# Designing a minibinder for a CheY-like protein

The target is a CheY-like chemotaxis protein from Spirosoma oryzae.

Target sequence: MPFSPTILLVEANHGLAQTVVQTARRSFGNAIWHTAASLDEAIDCVEKNDRYRLLLVDQKVITGDSSTPPIESFVRHPSLIHTPVLLLSSQLDAARTKWAYEIGFSACHIKPTTTETWDTLLHQMHLYWFTINLVPPTRFRPTPSTTQTT

Starting binder sequence: SELREVVERAVERIPDPEVRESMRAHLEVVFSIPPDPDKREILRRAFGSLLFDLLMYARSDDPEVREVAKEAAEAVAEYLRELAQ

Backbone model:
């Protein structure tokens, strides 16, 4: 029974969220996309669904709606323990990026400004997170399981 | 460090100046993380994110960018394998 992966996009701009999801259909195929316009909506999403395969989180959602460190609790939510959570930001600075890695974001990317550059980034995200990347598929002593860890 | 020099050479070959500046900023962040034992998970995330970008440029249509990015990606991947042990 094939299982379509589900992806959560946390983006306050509804028009942009729709554009990103439409653009992603080329690389992500039949993946199911959920969108949340705020951190509160995103929390509701992950409390209802513990099988998200990938999360894309716009930095503005963090700074706009967060009054305290609920973002750290969100990134470390038990439903996301095996899920890559990616930060998208219009600019990267050293302190913010270092902080993002410290609280548990899996990667930080510069947010594209055109549909073409979005398509390129989304294609690379699919290759990297859904395909065997540079880690060899040899009989290596696995420390974590790709399907479950605690 | 020699790893940083290899990566810097790849970043400096990126032809789009906006992308090049973004990669320089990312490079600064990644290499600012101290290689302390209690930073191993943060290091894996940061260098994994750098590897992501380098692999994207290793598929460049520009053969000069492609070759330097492949070299840098291999170096970062080797470091990540060492961190995993």
């Amino acid at each position: 029974m094939p299982f379509s992966p589900t992806i959560l996009l946390v983006e306050a701009n509804h028009g942009l969220a729709q554009t990103v999801v439409q653009t992603a259909r080329r690389s992500f195929g039949n993946a199911i996309w959920h969108t949340a316009a705020s951190l509160d909506e995103a929390i509701d999403c992950v409390e209802k669904n513990d099988r998200y395969r990938l999360l894309l989180v716009d930095q503005k959602v963090i700074t706009g709606d967060s009054s305290t460190p609920p973002i750290e609790s969100f990134v470390r939510h038990p439903s996301l323990i095996h899920t890559p959570v990616l930060l998208l930001s219009s600019q990267l600075d050293a302190a913010r990026t270092k902080w993002a890695y410290e609280i548990g974001f899996s990667a930080c990317h510069i947010k594209p400004t055109t549909t073409e550059t979005w398509d390129t980034l989304l294609h690379q995200m699919h290759l990297y997170w859904f395909t065997i990347n540079l880690v060899p598929p040899t009989r290596f002593r696995p420390t974590p399981s790709t399907t479950q860890t605690t | 460090s020699e790893l940083r020099e290899v990566v810097e050479r790849a970043v400096e070959r990126i032809p789009d100046p906006e992308v090049r500046e973004s990669m320089r900023a990312h490079l600064e962040v990644v290499f600012s993380i101290p290689p302390d034992p209690d930073k191993r998970e943060i290091l894996r995330r940061a260098f994994g994110s750098l590897l992501f970008d380098l692999l994207m440029y290793a598929r460049s249509d520009d053969p000069e960018v492609r070759e330097v990015a492949k070299e840098a990606a291999e170096a970062v991947a080797e470091y990540l394998r060492e961190l995993a042990q």

All structures and binding outcomes here are computed, not measured.

## Contacts of the second and third helices

Step 1. Does the binder mutation p.Ser22Glu bring a gain, a loss or no change?

Prediction: A gain. Both serine and glutamate at this second-helix position rest against target Ile110, while binder Val29 gains contact with target Tyr101. A longer polar side chain may fit here better. The variant becomes the parent sequence, the best design so far, on which the next step builds.

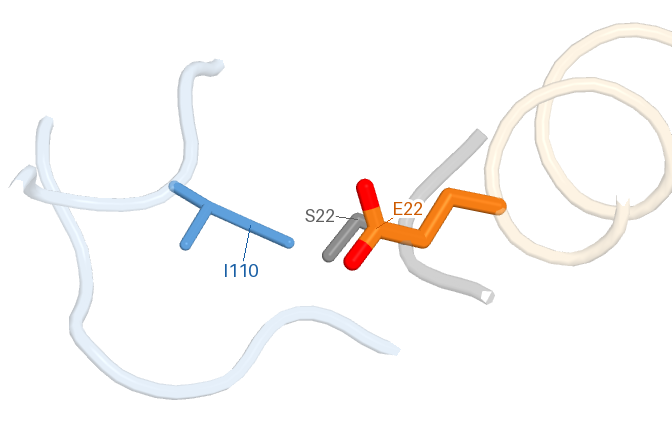
The p.Ser22Glu site with target Ile110, showing the old side chain in gray, the new one in orange and the target in blue. The close-ups each come from a single predicted structure, whose polar contacts are dashed; the text follows the consensus of the predictions, so the two can differ.

Step 2. Is p.Ile42Val harmful or helpful to the complex?

Prediction: Helpful. In the third helix, valine keeps isoleucine's contacts with target Tyr101 and Glu102. A smaller branched side chain seems sufficient, though the contacts do not explain the gain. Val42 is carried forward.

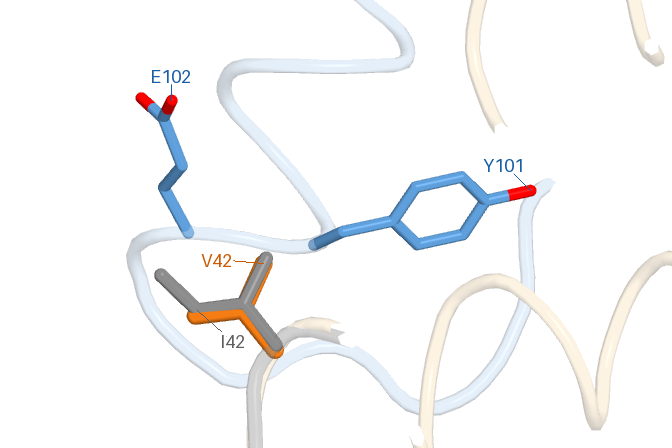
The p.Ile42Val site with target Tyr101 and Glu102.

Step 3. In the model, does p.Met56Lys tighten or loosen the complex?

Prediction: It loosens the modelled complex greatly. Methionine in the third helix lies against target Gln124, whereas lysine only grazes it. The binder shifts, and its Arg59 loses a hydrogen bond to that glutamine. A charged tip may be a poor substitute for nonpolar packing, and Met56 stays.

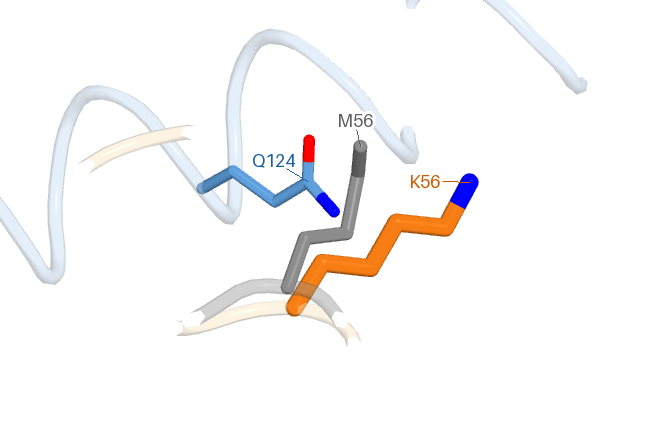
The p.Met56Lys site with target Gln124.

Step 4. Following p.Glu21Gln + p.Ser49Thr, how does the binder compare with the parent sequence?

Prediction: It is expected to bind far better. Position 21, in the second helix, has no stable target contact before or after. In the third helix, threonine keeps serine's hydrogen bond to target Tyr101 and its packing with Tyr101 and Ala107. As the binder moves, Thr49 also restores a hydrogen bond to the target's Cys108 backbone seen in the starting design. Threonine preserves the hydroxyl and adds a methyl group, but neither mutation can be credited alone. Both are kept.

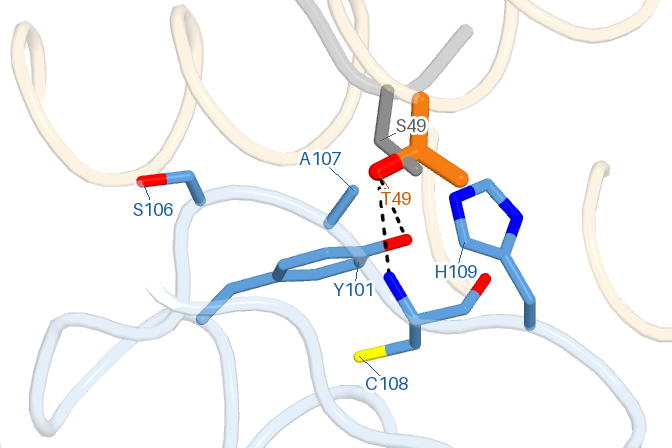
The p.Ser49Thr site with target Tyr101, Ala107 and Cys108.

Step 5. Does p.Glu22Met damage binding to the target?

Prediction: It does; computed binding suffers badly. Methionine still meets target Ile110, but the binder repositions, bringing its Arg44 against target Pro137. Position 22 may need a polar end as well as length. Glu22 stays.

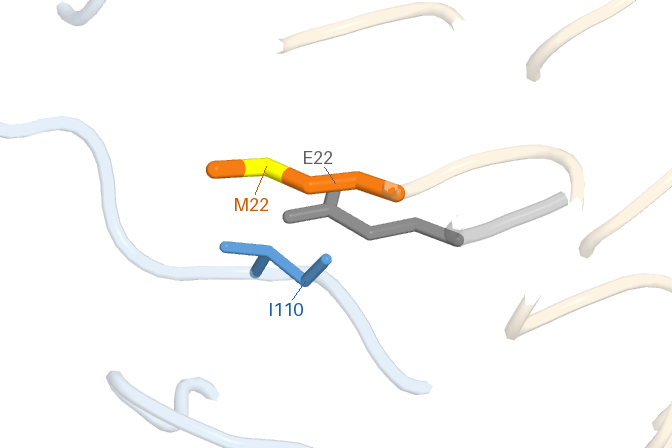
The p.Glu22Met site with target Ile110.

Step 6. Gain, loss or no change from p.Phe52Met?

Prediction: A large loss. From the third helix, phenylalanine nestles among target His109, Leu121, Gln124, Met125 and Tyr128, and its backbone hydrogen-bonds to Gln124. With methionine, the binder cannot be placed reliably. A flexible chain probably cannot fill this site as the broad ring does, and Phe52 remains.

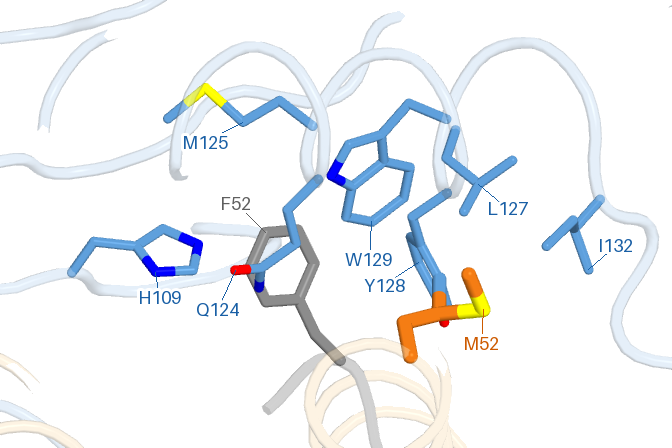
The p.Phe52Met site with target His109, Gln124, Met125 and Tyr128.

Step 7. Is p.Glu22Gln harmful or helpful to the complex?

Prediction: Neither; it is roughly neutral. Glutamine touches target Ile110 as glutamate does, suggesting that size and polarity matter more than charge in this arrangement. The parent sequence keeps Glu22.

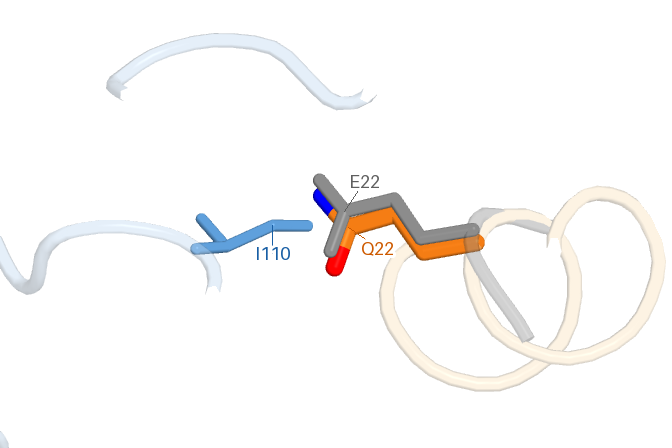
The p.Glu22Gln site with target Ile110.

## The early turns of the third helix

Step 8. Does p.Lys39Met tighten or loosen the modelled complex?

Prediction: It loosens it considerably in the model. Both side chains only brush target Glu102, although the binder shifts. Lysine may offer a longer-range attraction to that acidic residue, but direct contacts do not explain the loss. Lys39 stays.

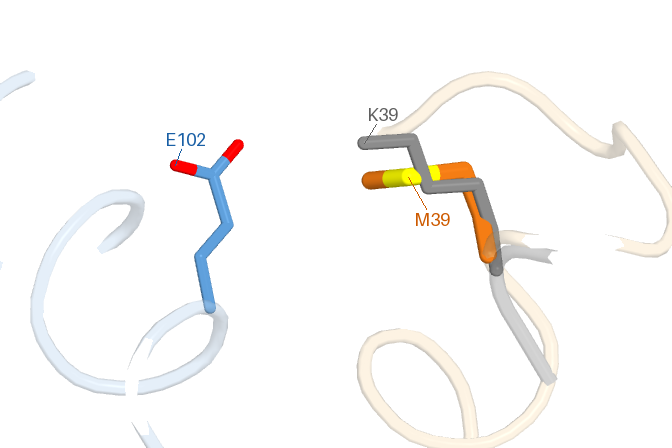
The p.Lys39Met site with target Glu102.

Step 9. After p.Arg45Ala, how does the binder compare with the parent sequence?

Prediction: It is expected to bind worse. Arginine hydrogen-bonds to the backbone of target Tyr101 and lies along Tyr101, Gly104, Phe105 and Ser106. Alanine, in an altered pose, retains only the packing with Tyr101 and Ser106. Lost reach and hydrogen bonding are likely causes, and Arg45 is retained.

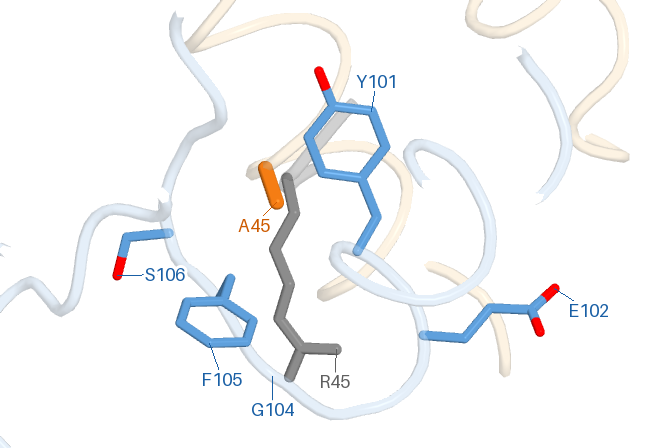
The p.Arg45Ala site with target Tyr101, Gly104, Phe105 and Ser106.

Step 10. Does p.Arg44Pro damage binding to the target?

Prediction: It does; modelled binding suffers severely. Arginine leans on target Phe140, while the proline variant has no dependable placement. Proline lacks the backbone amide hydrogen and may distort the third helix. Arg44 stays.

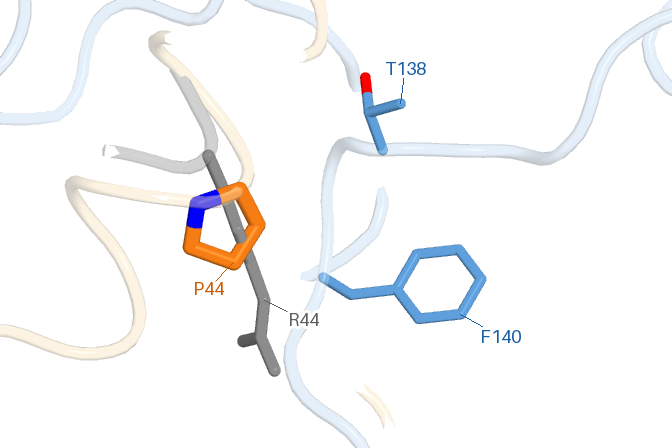
The p.Arg44Pro site with target Thr138 and Phe140.

## The second helix and adjoining loop

Step 11. Gain, loss or no change from p.Ile33Val?

Prediction: A gain. Isoleucine in this loop makes no lasting target contact, but valine meets target Lys98 as the binder resettles. Binder Glu18 and Gln21 now reach target Ile110, and binder Glu22 hydrogen-bonds to target His109. In exchange, binder Arg45 leaves target Phe105, and binder Thr49 loses its packing with target Tyr101 and its bond to the Cys108 backbone. The smaller residue may allow the second helix to sit more favorably. Val33 joins the parent sequence.

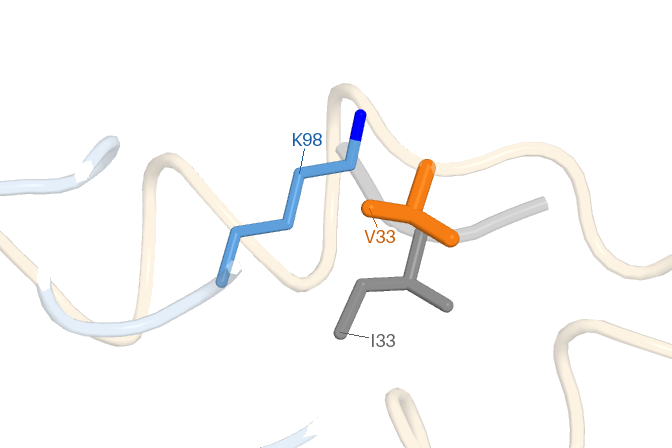
The p.Ile33Val site with target Lys98.

Step 12. Is p.Gln21Arg harmful or helpful to the complex?

Prediction: Very harmful. Glutamine rests on target Ile110, whereas arginine finds no steady partner. The binder moves, its Glu18 leaves Ile110, and its Glu22 loses both packing and hydrogen bonding with target His109. Arginine's bulk or charge may unsettle this patch. Gln21 stays.

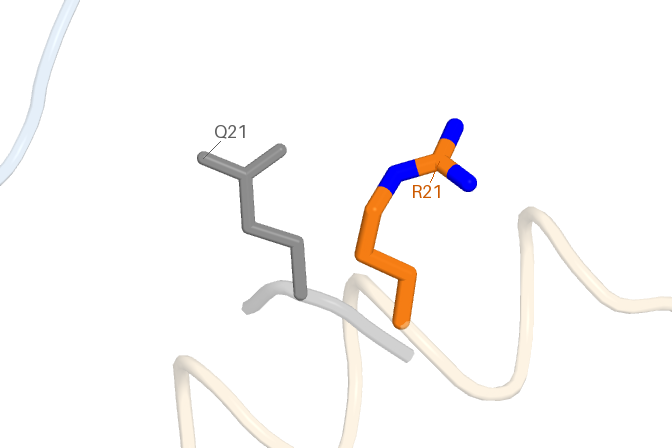
The p.Gln21Arg site, with the old binder laid onto the new pose and no target residue near enough to draw.

## The third helix near target Gln124 and Tyr128

Step 13. In the model, does p.Thr49Ala + p.Phe52Trp tighten or loosen the complex?

Prediction: The computed complex is far looser, with no trustworthy pose. Alanine removes the hydroxyl that bonds to target Tyr101, and tryptophan may crowd the site between target His109 and Tyr128. Either or both could be responsible, and neither is kept.

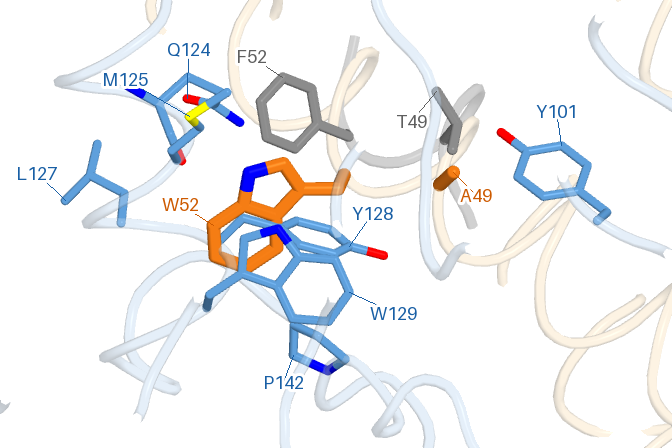
The p.Thr49Ala + p.Phe52Trp variant laid onto the earlier pose, with target Tyr101, Gln124, Met125 and Tyr128.

Step 14. Following p.Leu55Ile + p.Arg59Tyr, how does the binder compare with the parent sequence?

Prediction: It is expected to bind far worse. Binder Leu55 sits against target Tyr128 and binder Arg59 hydrogen-bonds to target Gln124, but the variant's position is uncertain. Isoleucine's earlier branch and tyrosine's rigid ring might disrupt these contacts; their effects cannot be separated. Both are discarded.

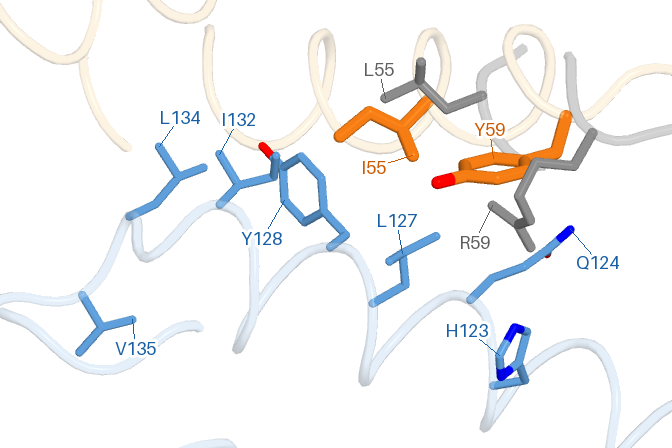
The p.Leu55Ile + p.Arg59Tyr sites with target Gln124, Leu127 and Tyr128.

## Around target His109

Step 15. Does p.Asp53Glu damage binding to the target?

Prediction: It does; computed binding falls sharply. Aspartate in the third helix scarcely reaches target His109, while the longer glutamate hydrogen-bonds to it. The binder also shifts, so the new bond may come at the expense of overall fit. Asp53 stays.

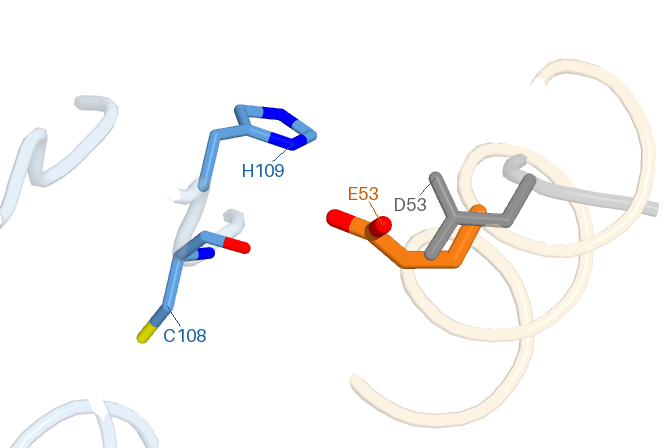
The p.Asp53Glu site with target Cys108 and His109.

Step 16. Gain, loss or no change from p.Glu22Gln in the current parent sequence?

Prediction: A large loss. Glutamate now packs against target His109 and Ile110, hydrogen-bonding to the histidine and the Ile110 backbone. Glutamine merely skims Ile110. In the shifted complex, binder Glu18 and Gln21 leave Ile110 and binder His26 leaves target Thr97, although binder Thr49 regains packing with target Tyr101. This mutation is neutral in step 7, so the carboxylate seems to matter in the arrangement that comes with Val33. Glu22 stays.

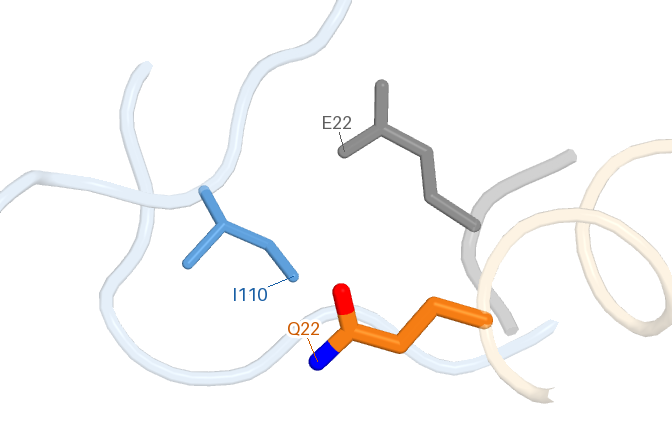
The p.Glu22Gln site with target Ile110, the old binder laid onto the new pose.

## Contacts with the target's loops

Step 17. Is p.Arg81Ile harmful or helpful to the complex?

Prediction: Very harmful. Arginine in the fourth helix has only glancing contact with target Pro136, and the isoleucine variant cannot be positioned with confidence. So slight a contact does not explain the result. Arg81 remains.

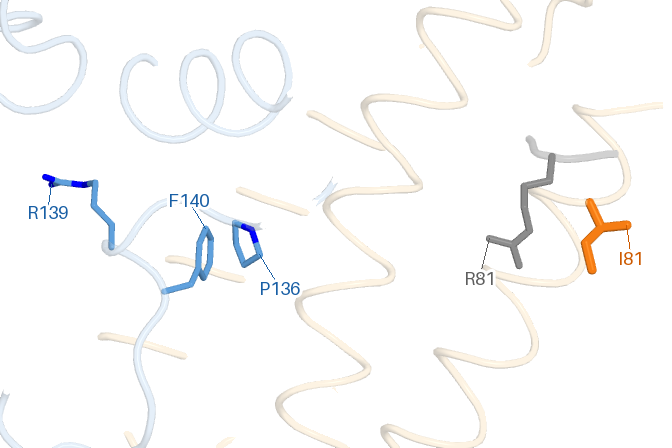
The p.Arg81Ile site with target Pro136, Arg139 and Phe140.

Step 18. Does p.Arg45Gly tighten or loosen the modelled complex?

Prediction: The modelled complex loosens greatly. Arginine's bond to the target's Tyr101 backbone and its packing with Tyr101, Gly104 and Ser106 give way to faint contacts with Tyr101, Ser106 and Ala107 as the binder moves. Like alanine, glycine lacks the reach, and it may also destabilize the helix. Arg45 stays.

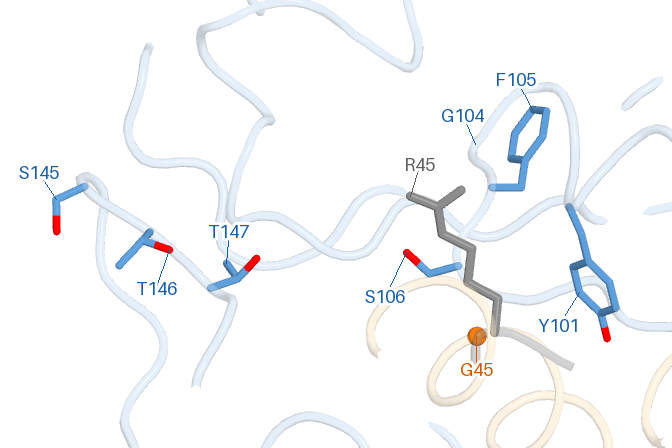
The p.Arg45Gly site with target Tyr101, Gly104 and Ser106.

## The whole interface

The best design carries p.Glu21Gln + p.Ser22Glu + p.Ile33Val + p.Ile42Val + p.Ser49Thr. It is predicted to bind far better than the starting binder, with a confidently modelled interface.

Final binder sequence: SELREVVERAVERIPDPEVRQEMRAHLEVVFSVPPDPDKREVLRRAFGTLLFDLLMYARSDDPEVREVAKEAAEAVAEYLRELAQ

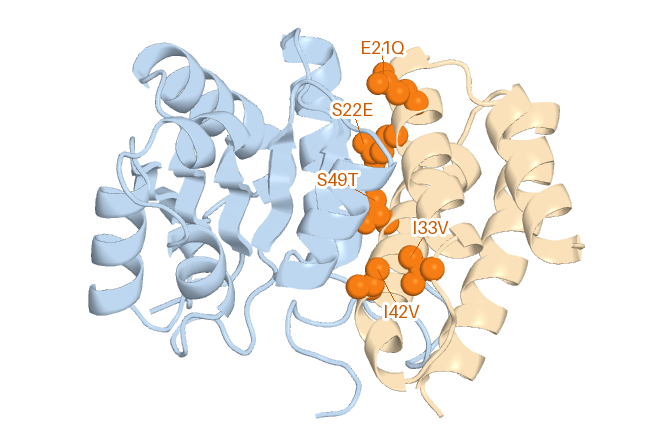
The final complex, with the target pale blue, the binder pale orange and side chains that differ from the start as orange spheres.

On the binder's third helix, the predictions favor Phe52 in the site between target His109 and Tyr128, supported by nonpolar Leu55 and Met56 and hydrogen-bonding Arg59. Around target Tyr101, they favor compact Val42, long Arg45 and hydroxyl-bearing Thr49. Positions 49, 55 and 59 are tested only in paired mutations, so their individual needs are less certain. Near target His109 and Ile110, the preferred binder residues are neutral, polar Gln21 and acidic Glu22, with a small Val33 farther along at target Lys98.

The predictions argue against positive residues at binder positions 21 and 56, methionine at 22 or 52, proline at 44 and short side chains at 45. They also favor keeping binder Lys39, Asp53 and Arg81 despite their faint contacts, and rechecking any neutral mutation once the pose has changed.